# A minibinder against a DUF177 domain-containing protein

An aspartate projects from a helix of the target and pairs with both an arginine and a lysine of the starting binder. The target is a DUF177 domain-containing protein from an Acidimicrobiia bacterium, and the binder is a helical protein of 77 residues. All structures and binding changes here are computed predictions, not laboratory observations.

Target sequence: MHSTPFMLDIGDLLTHPGEVREVELHGVINGEVHQARVAGPVDVTARLEGLTDGVYMVARAEVPVSVTCNRCLTDWDEDLEIEVRQLFGREPDEDGYGIDEHWIDTEGPIHDEVVLALPLAPVCREDCKGICASCGADLNTAPCQGHEKAESSPFAGLKDLLSD

Starting binder: SRRLRREFIALAKRIIREAERRGKEPKHIRVLRKMLKRIQAVDPDDDRLFRQRALKMLYYIEKVFTNAELREILRQQ

A model of the two together, with the target as the first chain:
């Protein structure tokens, strides 16, 4: 996690509780889960409010995402909009985000919410049954042995239980 | 099911402890903790939302750990 566009000087906010600042941020935030990934720079509009014990951020992020159909493996792009709310505390707990002198790193909270928002199993269309990569069969009309990842993952059985 | 929910939450907590013990990247541990909180917040009657969130967490765990690590963790239960 390394980006200077997301480091903000909030010294004025630390000394003036109740003061509000709005900023726009633009930069790369990497994120990926299964069949979805961030595909380009993220655009963020953030409102920061000074508090006696820190700085509170409410941000909206526009995230370009590349997704892969969970059935036929066709790729396409989507735009994802997320909202991020984060307190940057003077003395954060181990799970929190803090202040380094008068700087905050907004990349961490944004990254976390991006990953949480990425679609898990997108499909190109509702009725897509996919194509078998091994034999080329159209699974909508001629079933084959399929693409099973069960043999390569200790979670295969649990994922089957959760998928239905 | 409420039984599957309890068992999954127990597994997820154990996985997070293993991520800490093995020194996985802090950003991954933070995401895993947030995913667990979101799973625990699911209405007990909303089994579909529970399964959706649990499945996403499993895929993220597979990003963080190798299959060999996961087999080792599961054997120690």
């Amino acid at each position: 996690m390394h980006s200077t566009p997301f480091m903000l000087d909030i010294g004025d906010l630390l000394t003036h509780p109740g003061e509000v600042r709005e900023v726009e941020l633009h930069g790369v935030i990497n994120g990926e889960v299964h069949q979805a990934r961030v595909a380009g720079p993220v655009d963020v509009t953030a409102r920061l409010e000074g508090l006696t014990d820190g700085v509170y951020m409410v941000a909206r992020a526009e995230v370009p995402v590349s997704v892969t159909c969970n059935r036929c493996l066709t790729d396409w792009d989507e735009d994802l909009e997320i909202e991020v709310r984060q307190l940057f505390g003077r003395e954060p707990d181990e799970d929190g985000y803090g202040i380094d002198e008068h700087w905050i790193d907004t990349e961490g909270p944004i990254h976390d919410e991006v990953v949480l928002a990425l679609p898990l199993a997108p499909v190109c269309r509702e009725d897509c049954k996919g194509i078998c990569a091994s034999c080329g069969a159209d699974l909508n009309t001629a079933p084959c042995q399929g693409h099973e990842k069960a043999e390569s993952s200790p979670f295969a059985g649990l994922k089957d239980l959760l998928s239905d | 099911s409420r039984r599957l929910r309890r068992e999954f939450i127990a597994l997820a907590k154990r996985i997070i402890r293993e991520a800490e013990r093995r020194g996985k990247e802090p950003k991954h541990i933070r995401v895993l903790r947030k995913m667990l909180k979101r799973i625990q917040a699911v209405d007990p009657d909303d089994d579909r939302l529970f399964r959706q969130r649990a499945l996403k967490m499993l895929y993220y765990i597979e990003k963080v750990f190798t299959n060999a690590e996961l087999r080792e963790i599961l054997r120690q239960q």

That aspartate is D112. The binder's second helix lies against it and the target's nearby H111, V115 and L116. The third helix reaches the target's loop residues V33, H34 and L120 and, with the first and fourth helices, its C-terminal stretch around F155 and L162. Each variant is compared with the incumbent, the best design so far, and every substitution is in the binder.

## The edges near D95 and L162

R33N, in the second helix, leaves predicted affinity about the same. The arginine forms a salt bridge with the target's D95, while the shorter, neutral asparagine has no steady partner. The bridge seems dispensable, and the starting design remains the incumbent.

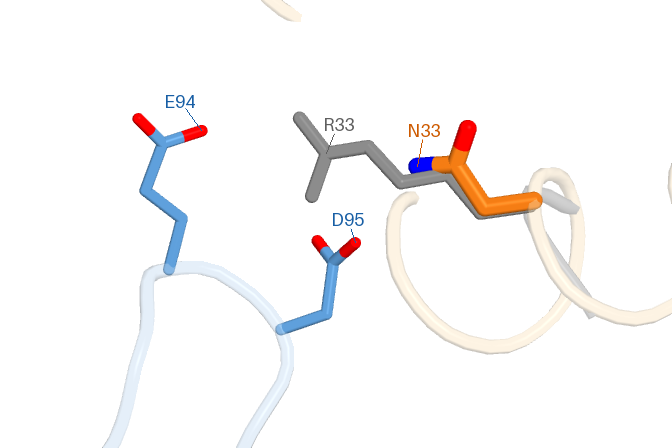
R33N near the target's E94 and D95, with the old side chain in gray, the new one in orange and target residues in blue. Only one of the repeated predictions is pictured each time, with dashes for its possible hydrogen bonds; the discussion ignores those that don't recur across predictions.

With F50L, in the third helix, predicted affinity is again essentially unchanged. The phenylalanine rests on the target's L162 and the leucine does not, suggesting that this hydrophobic contact adds little. F50 stays.

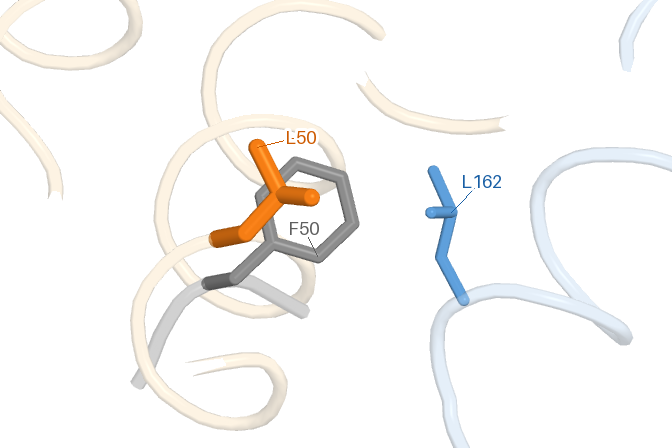
F50L beside the target's L162.

F8Q, in the first helix, gives higher predicted affinity. The phenylalanine lies against the target's L158 and L162, whereas glutamine makes no lasting contact. The binder's L70 and L74 also lose touch with the target's P154 and F155. These losses do not explain the gain, though they suggest that a grip on the C-terminal stretch is not essential. This variant becomes the incumbent.

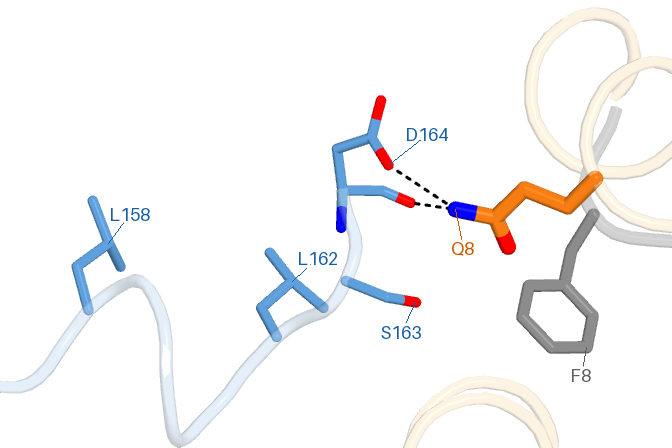
F8Q with the target's L158, L162, S163 and D164.

## The third helix against V33 and E32

Combining Q8F, Y59E and Y60F makes predicted affinity far lower. In the incumbent, Q8 is free of the target, Y59 lies against its H34 and L120, and Y60 covers its V33 and V115. The variant has no reliable modelled pose, so its contacts cannot be read. Glutamate replaces a ring with a charge and phenylalanine removes a hydroxyl, but no single substitution can be blamed.

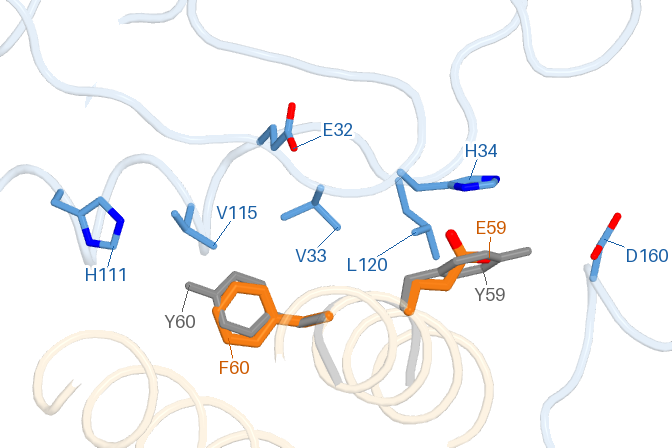
Y59E and Y60F laid onto the earlier design's pose, with the target's V33, H34, V115 and L120 among the residues drawn.

Predicted affinity is also far lower for Q8D, Q52I and Y60L together. Beforehand, Q8 has no steady partner, Q52 only grazes the target's L120, and Y60 sits on its V33 and V115. Again the binder cannot be placed with confidence. Both this variant and the previous one change positions 8 and 60, and losing Y60 is a plausible cause because it is well engaged. Neither set is kept.

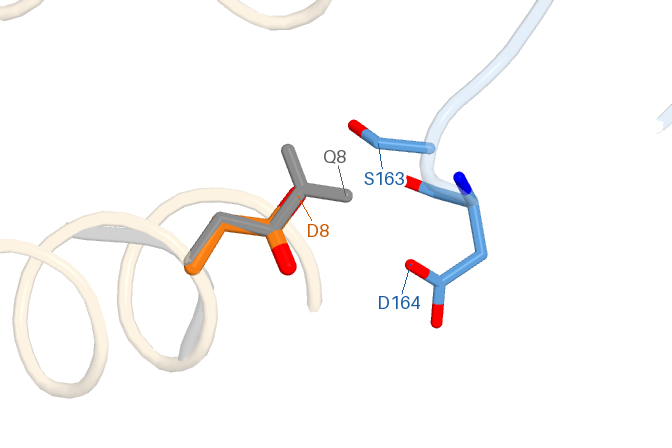
Q8D laid onto the earlier design's pose, near the target's S163 and D164.

K63R, further along the third helix, makes no appreciable difference to predicted affinity. The lysine lies against the target's E32 and forms a salt bridge with it. Arginine keeps the contact without the bridge, so this charge pair appears to be worth little. The incumbent stands.

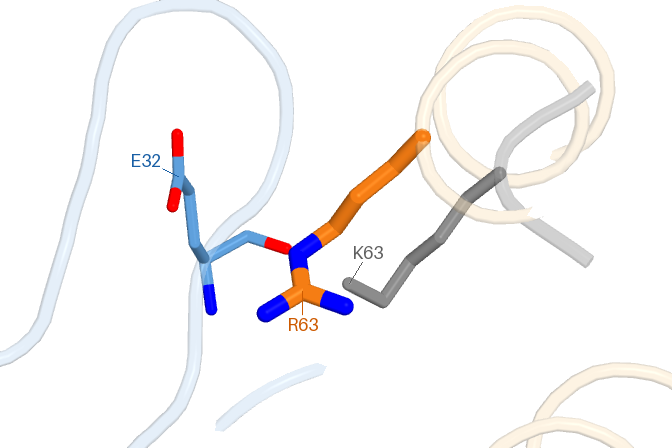
K63R beside the target's E32.

## The leucines L116 and L162

For R38K, in the second helix, predicted affinity is lower. Both side chains lie on the target's L116, and the binder's L74 even regains the target's F155, so the contacts offer no clear explanation. Arginine's broad, flat guanidinium group may cover the leucine better than lysine's narrow tip. R38 is retained.

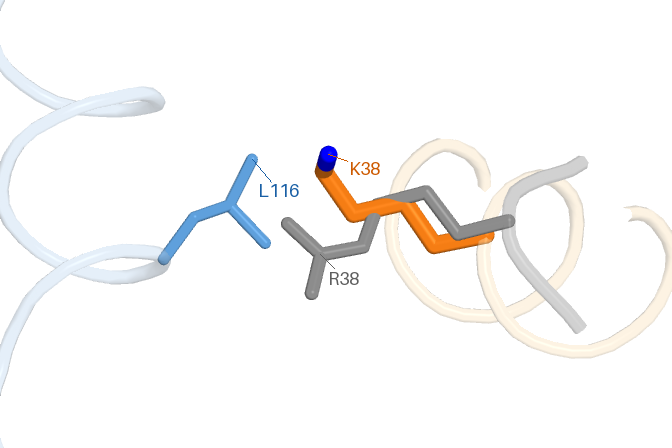
R38K against the target's L116.

A54V, in the third helix, leaves predicted affinity roughly level. Valine reaches the target's L162, which alanine does not steadily touch in the incumbent. The binder's R51 also pairs with the target's D164, and its L74 meets F155. Extra contact with the C-terminal stretch seems to buy little, and the substitution is dropped.

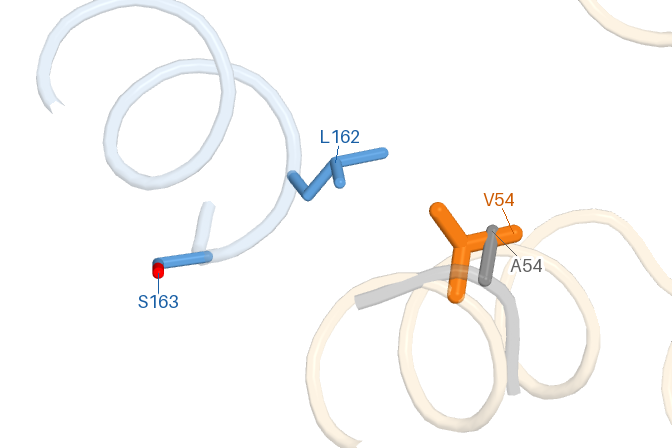
A54V near the target's L162 and S163.

## The loop around H34

Predicted affinity is far higher with K63Q. Glutamine gives up lysine's salt bridge to the target's E32 but still lies against that residue, and it hydrogen-bonds to the backbone of E32 and H34. The binder's L74 also touches the target's F155, though that happens in variants that bring no gain.

The backbone bonds are therefore the likelier cause. An amide can both donate and accept hydrogen bonds, whereas lysine and arginine side chains only donate, which may be why glutamine fits this loop better than either. This variant is the new incumbent.

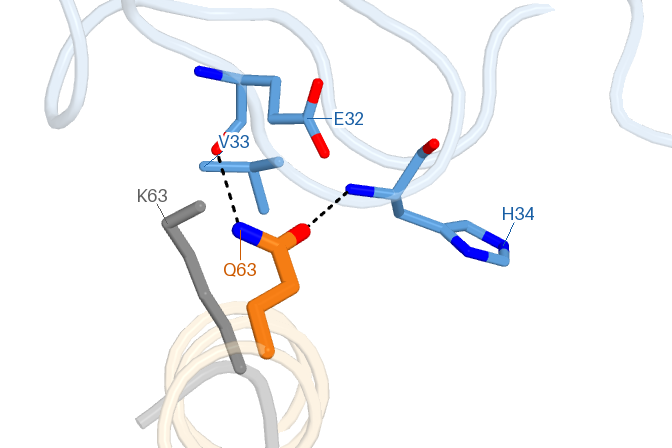
K63Q with the target's E32, V33 and H34.

Y59S, one helical turn away, makes predicted affinity far lower. The tyrosine lies against the target's H34, L120 and K159, and the small serine hardly reaches any of them. A new contact between the binder's L70 and the target's P154 does not compensate. Position 59 probably needs enough bulk to fill this space, and the serine is not kept.

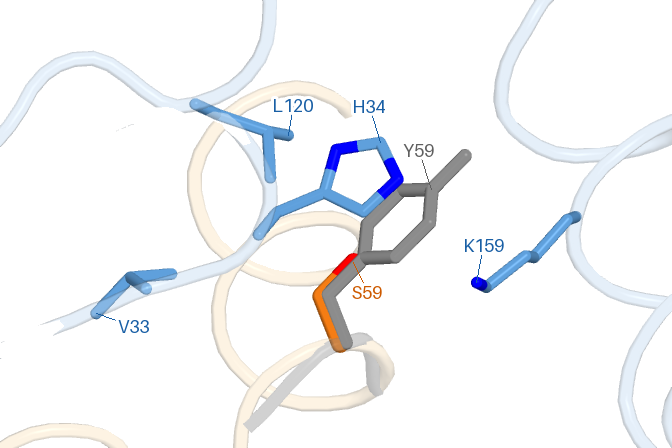
Y59S among the target's V33, H34, L120 and K159.

The combination of R17E, P26E and Y59H yields higher predicted affinity. Positions 17 and 26, in the first and second helices, have no steady target contact before or after. Histidine keeps a ring against the target's H34 and L120 and adds a hydrogen bond to H34. It lets go of K159, and the binder's L4, A54 and L55 also lose contacts with the C-terminal stretch.

A ring that both fills the space and hydrogen-bonds is an attractive explanation, consistent with the serine result. However, the glutamates could act through overall charge or helix stability, so the credit remains shared. All three substitutions pass into the incumbent.

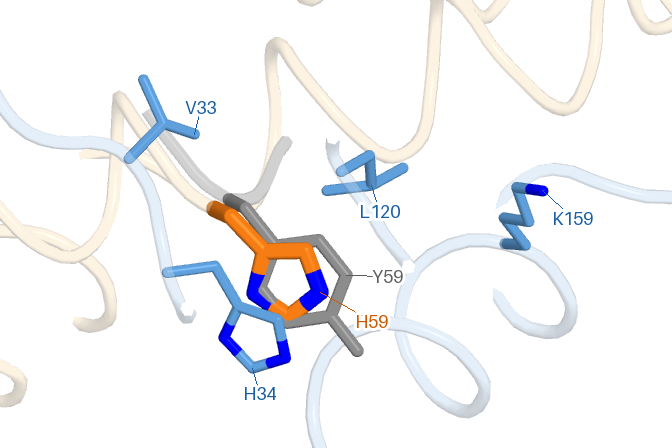
Y59H among the target's V33, H34, L120 and K159.

## The D112 helix and its surroundings

With R38L, Y60F and L74Y, predicted affinity is far lower. Leucine touches the target's L116 as arginine does, and position 74, in the fourth helix, has no steady partner either way. Phenylalanine at 60 keeps the target's V115 but loses V33, and the binder shifts its pose. Suspicion falls on both 38 and 60, without separating them, and the set is discarded.

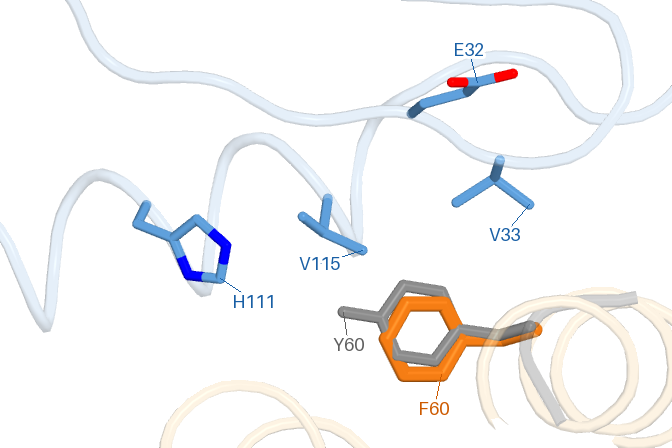
Y60F with the target's E32, V33, H111 and V115.

A54S has little effect on predicted affinity. Neither alanine nor serine holds a target contact. Together with the valine result, this suggests a position tolerant of small side chains, and A54 remains.

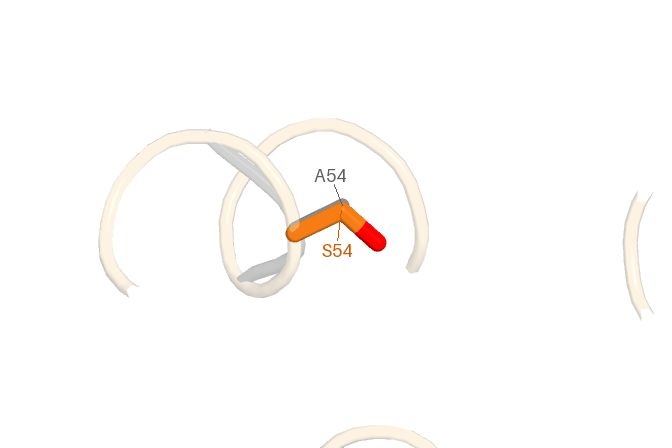
A54S, with no target residue close enough to be drawn.

L4F, K27N and R33I together give far lower predicted affinity. Phenylalanine reaches the target's L158 and L162, where leucine has no steady contact. Asparagine only brushes the target's H111, on which lysine rests. Isoleucine lies against the target's E94 and D95, whereas arginine now merely grazes D95.

The pose moves, with the binder's R30 and K34 meeting D95 and R30 losing its salt bridge to D112. Leaving D112 may cost more than the new contacts return, though which substitution drives the movement is unclear. The incumbent is unchanged.

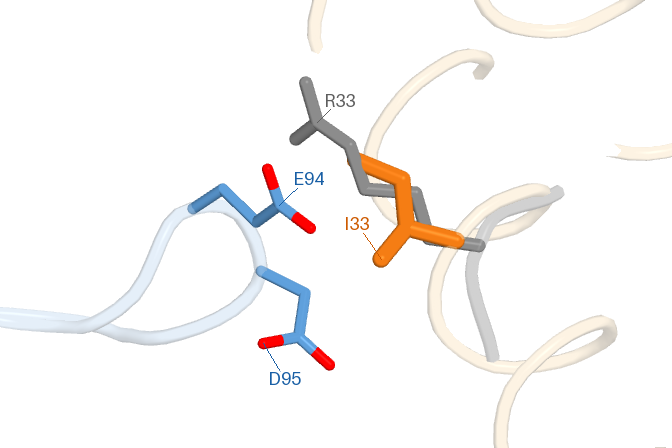
R33I beside the target's E94 and D95.

Predicted affinity holds about steady with R51A, in the third helix. The arginine has no persistent partner in the incumbent, nor does alanine, so there seems to be little to lose. R51 stays.

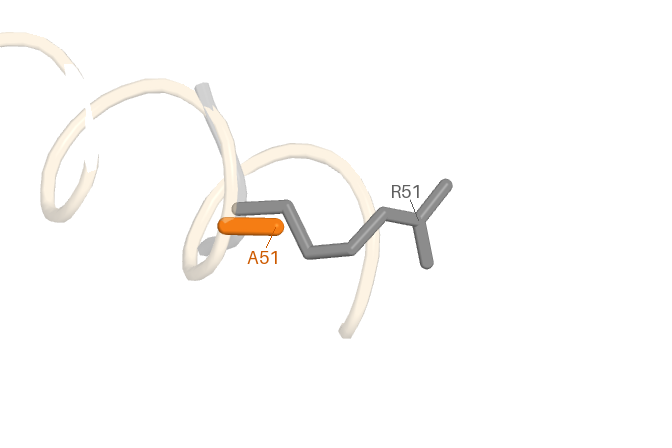
R51A, with no target residue near enough to be drawn.

For R3N, V31L and E62K, predicted affinity is far lower. Positions 3 and 62 have no steady target contact in either form. Valine at 31 sits on the target's D112 and V115, and the larger leucine also reaches L116. The pose shifts: the binder's K34 gains a salt bridge to E113, but its K27 leaves H111 and its R30 loses both its packing on D112 and its hydrogen bond to Y97. Leucine may crowd a snug site, although the charge changes could also contribute. The set is not kept.

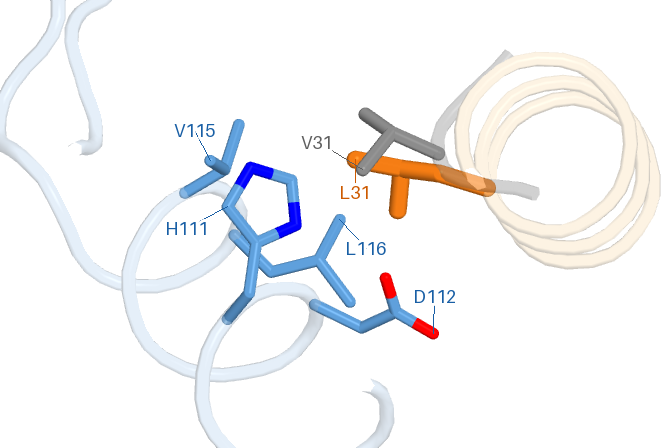
V31L against the target's H111, D112, V115 and L116.

## The whole interface

The best design carries F8Q, R17E, P26E, Y59H and K63Q. Its predicted affinity is far higher than that of the start, and its interface is modelled with confidence.

Final binder: SRRLRREQIALAKRIIEEAERRGKEEKHIRVLRKMLKRIQAVDPDDDRLFRQRALKMLHYIEQVFTNAELREILRQQ

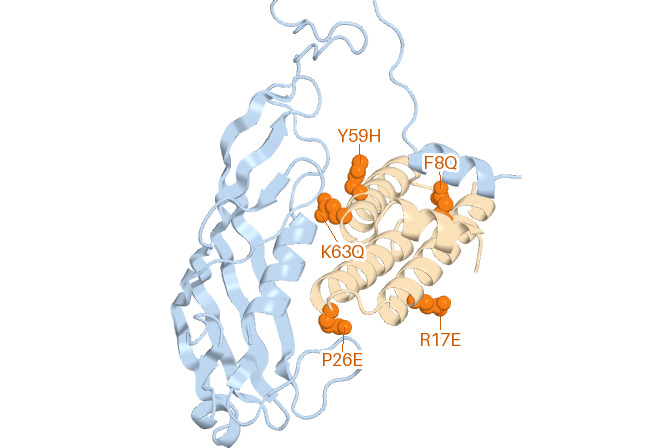
The final complex, with the target in pale blue, the binder in pale orange and side chains that differ from the start as orange spheres.

Along the target's helix, the predictions favor long, positive side chains around a compact hydrophobic one. The binder's R30 and K34 pair with D112, K27 rests on H111, and V31 fits against V115. Its M35 and R38 cover L116, with arginine preferred over lysine at 38. Its K56 hydrogen-bonds to the backbone of the target's V115, L116 and L118, although that lysine, like R30, K34 and M35, is never varied.

At the target's E32–H34 loop, the predictions favor glutamine at binder position 63 for backbone hydrogen bonds, and a ring at 59 against H34 and L120, with histidine in the best design. Tyrosine at 60 is worth keeping over V33 and V115, though it is only ever replaced alongside other changes.

The predictions argue against shrinking position 59 to serine and against combinations that displace the binder's R30 from the target's D112. They give little reward for adding hydrophobic contact with the target's C-terminal stretch, and at binder position 8 they favor polar glutamine over phenylalanine.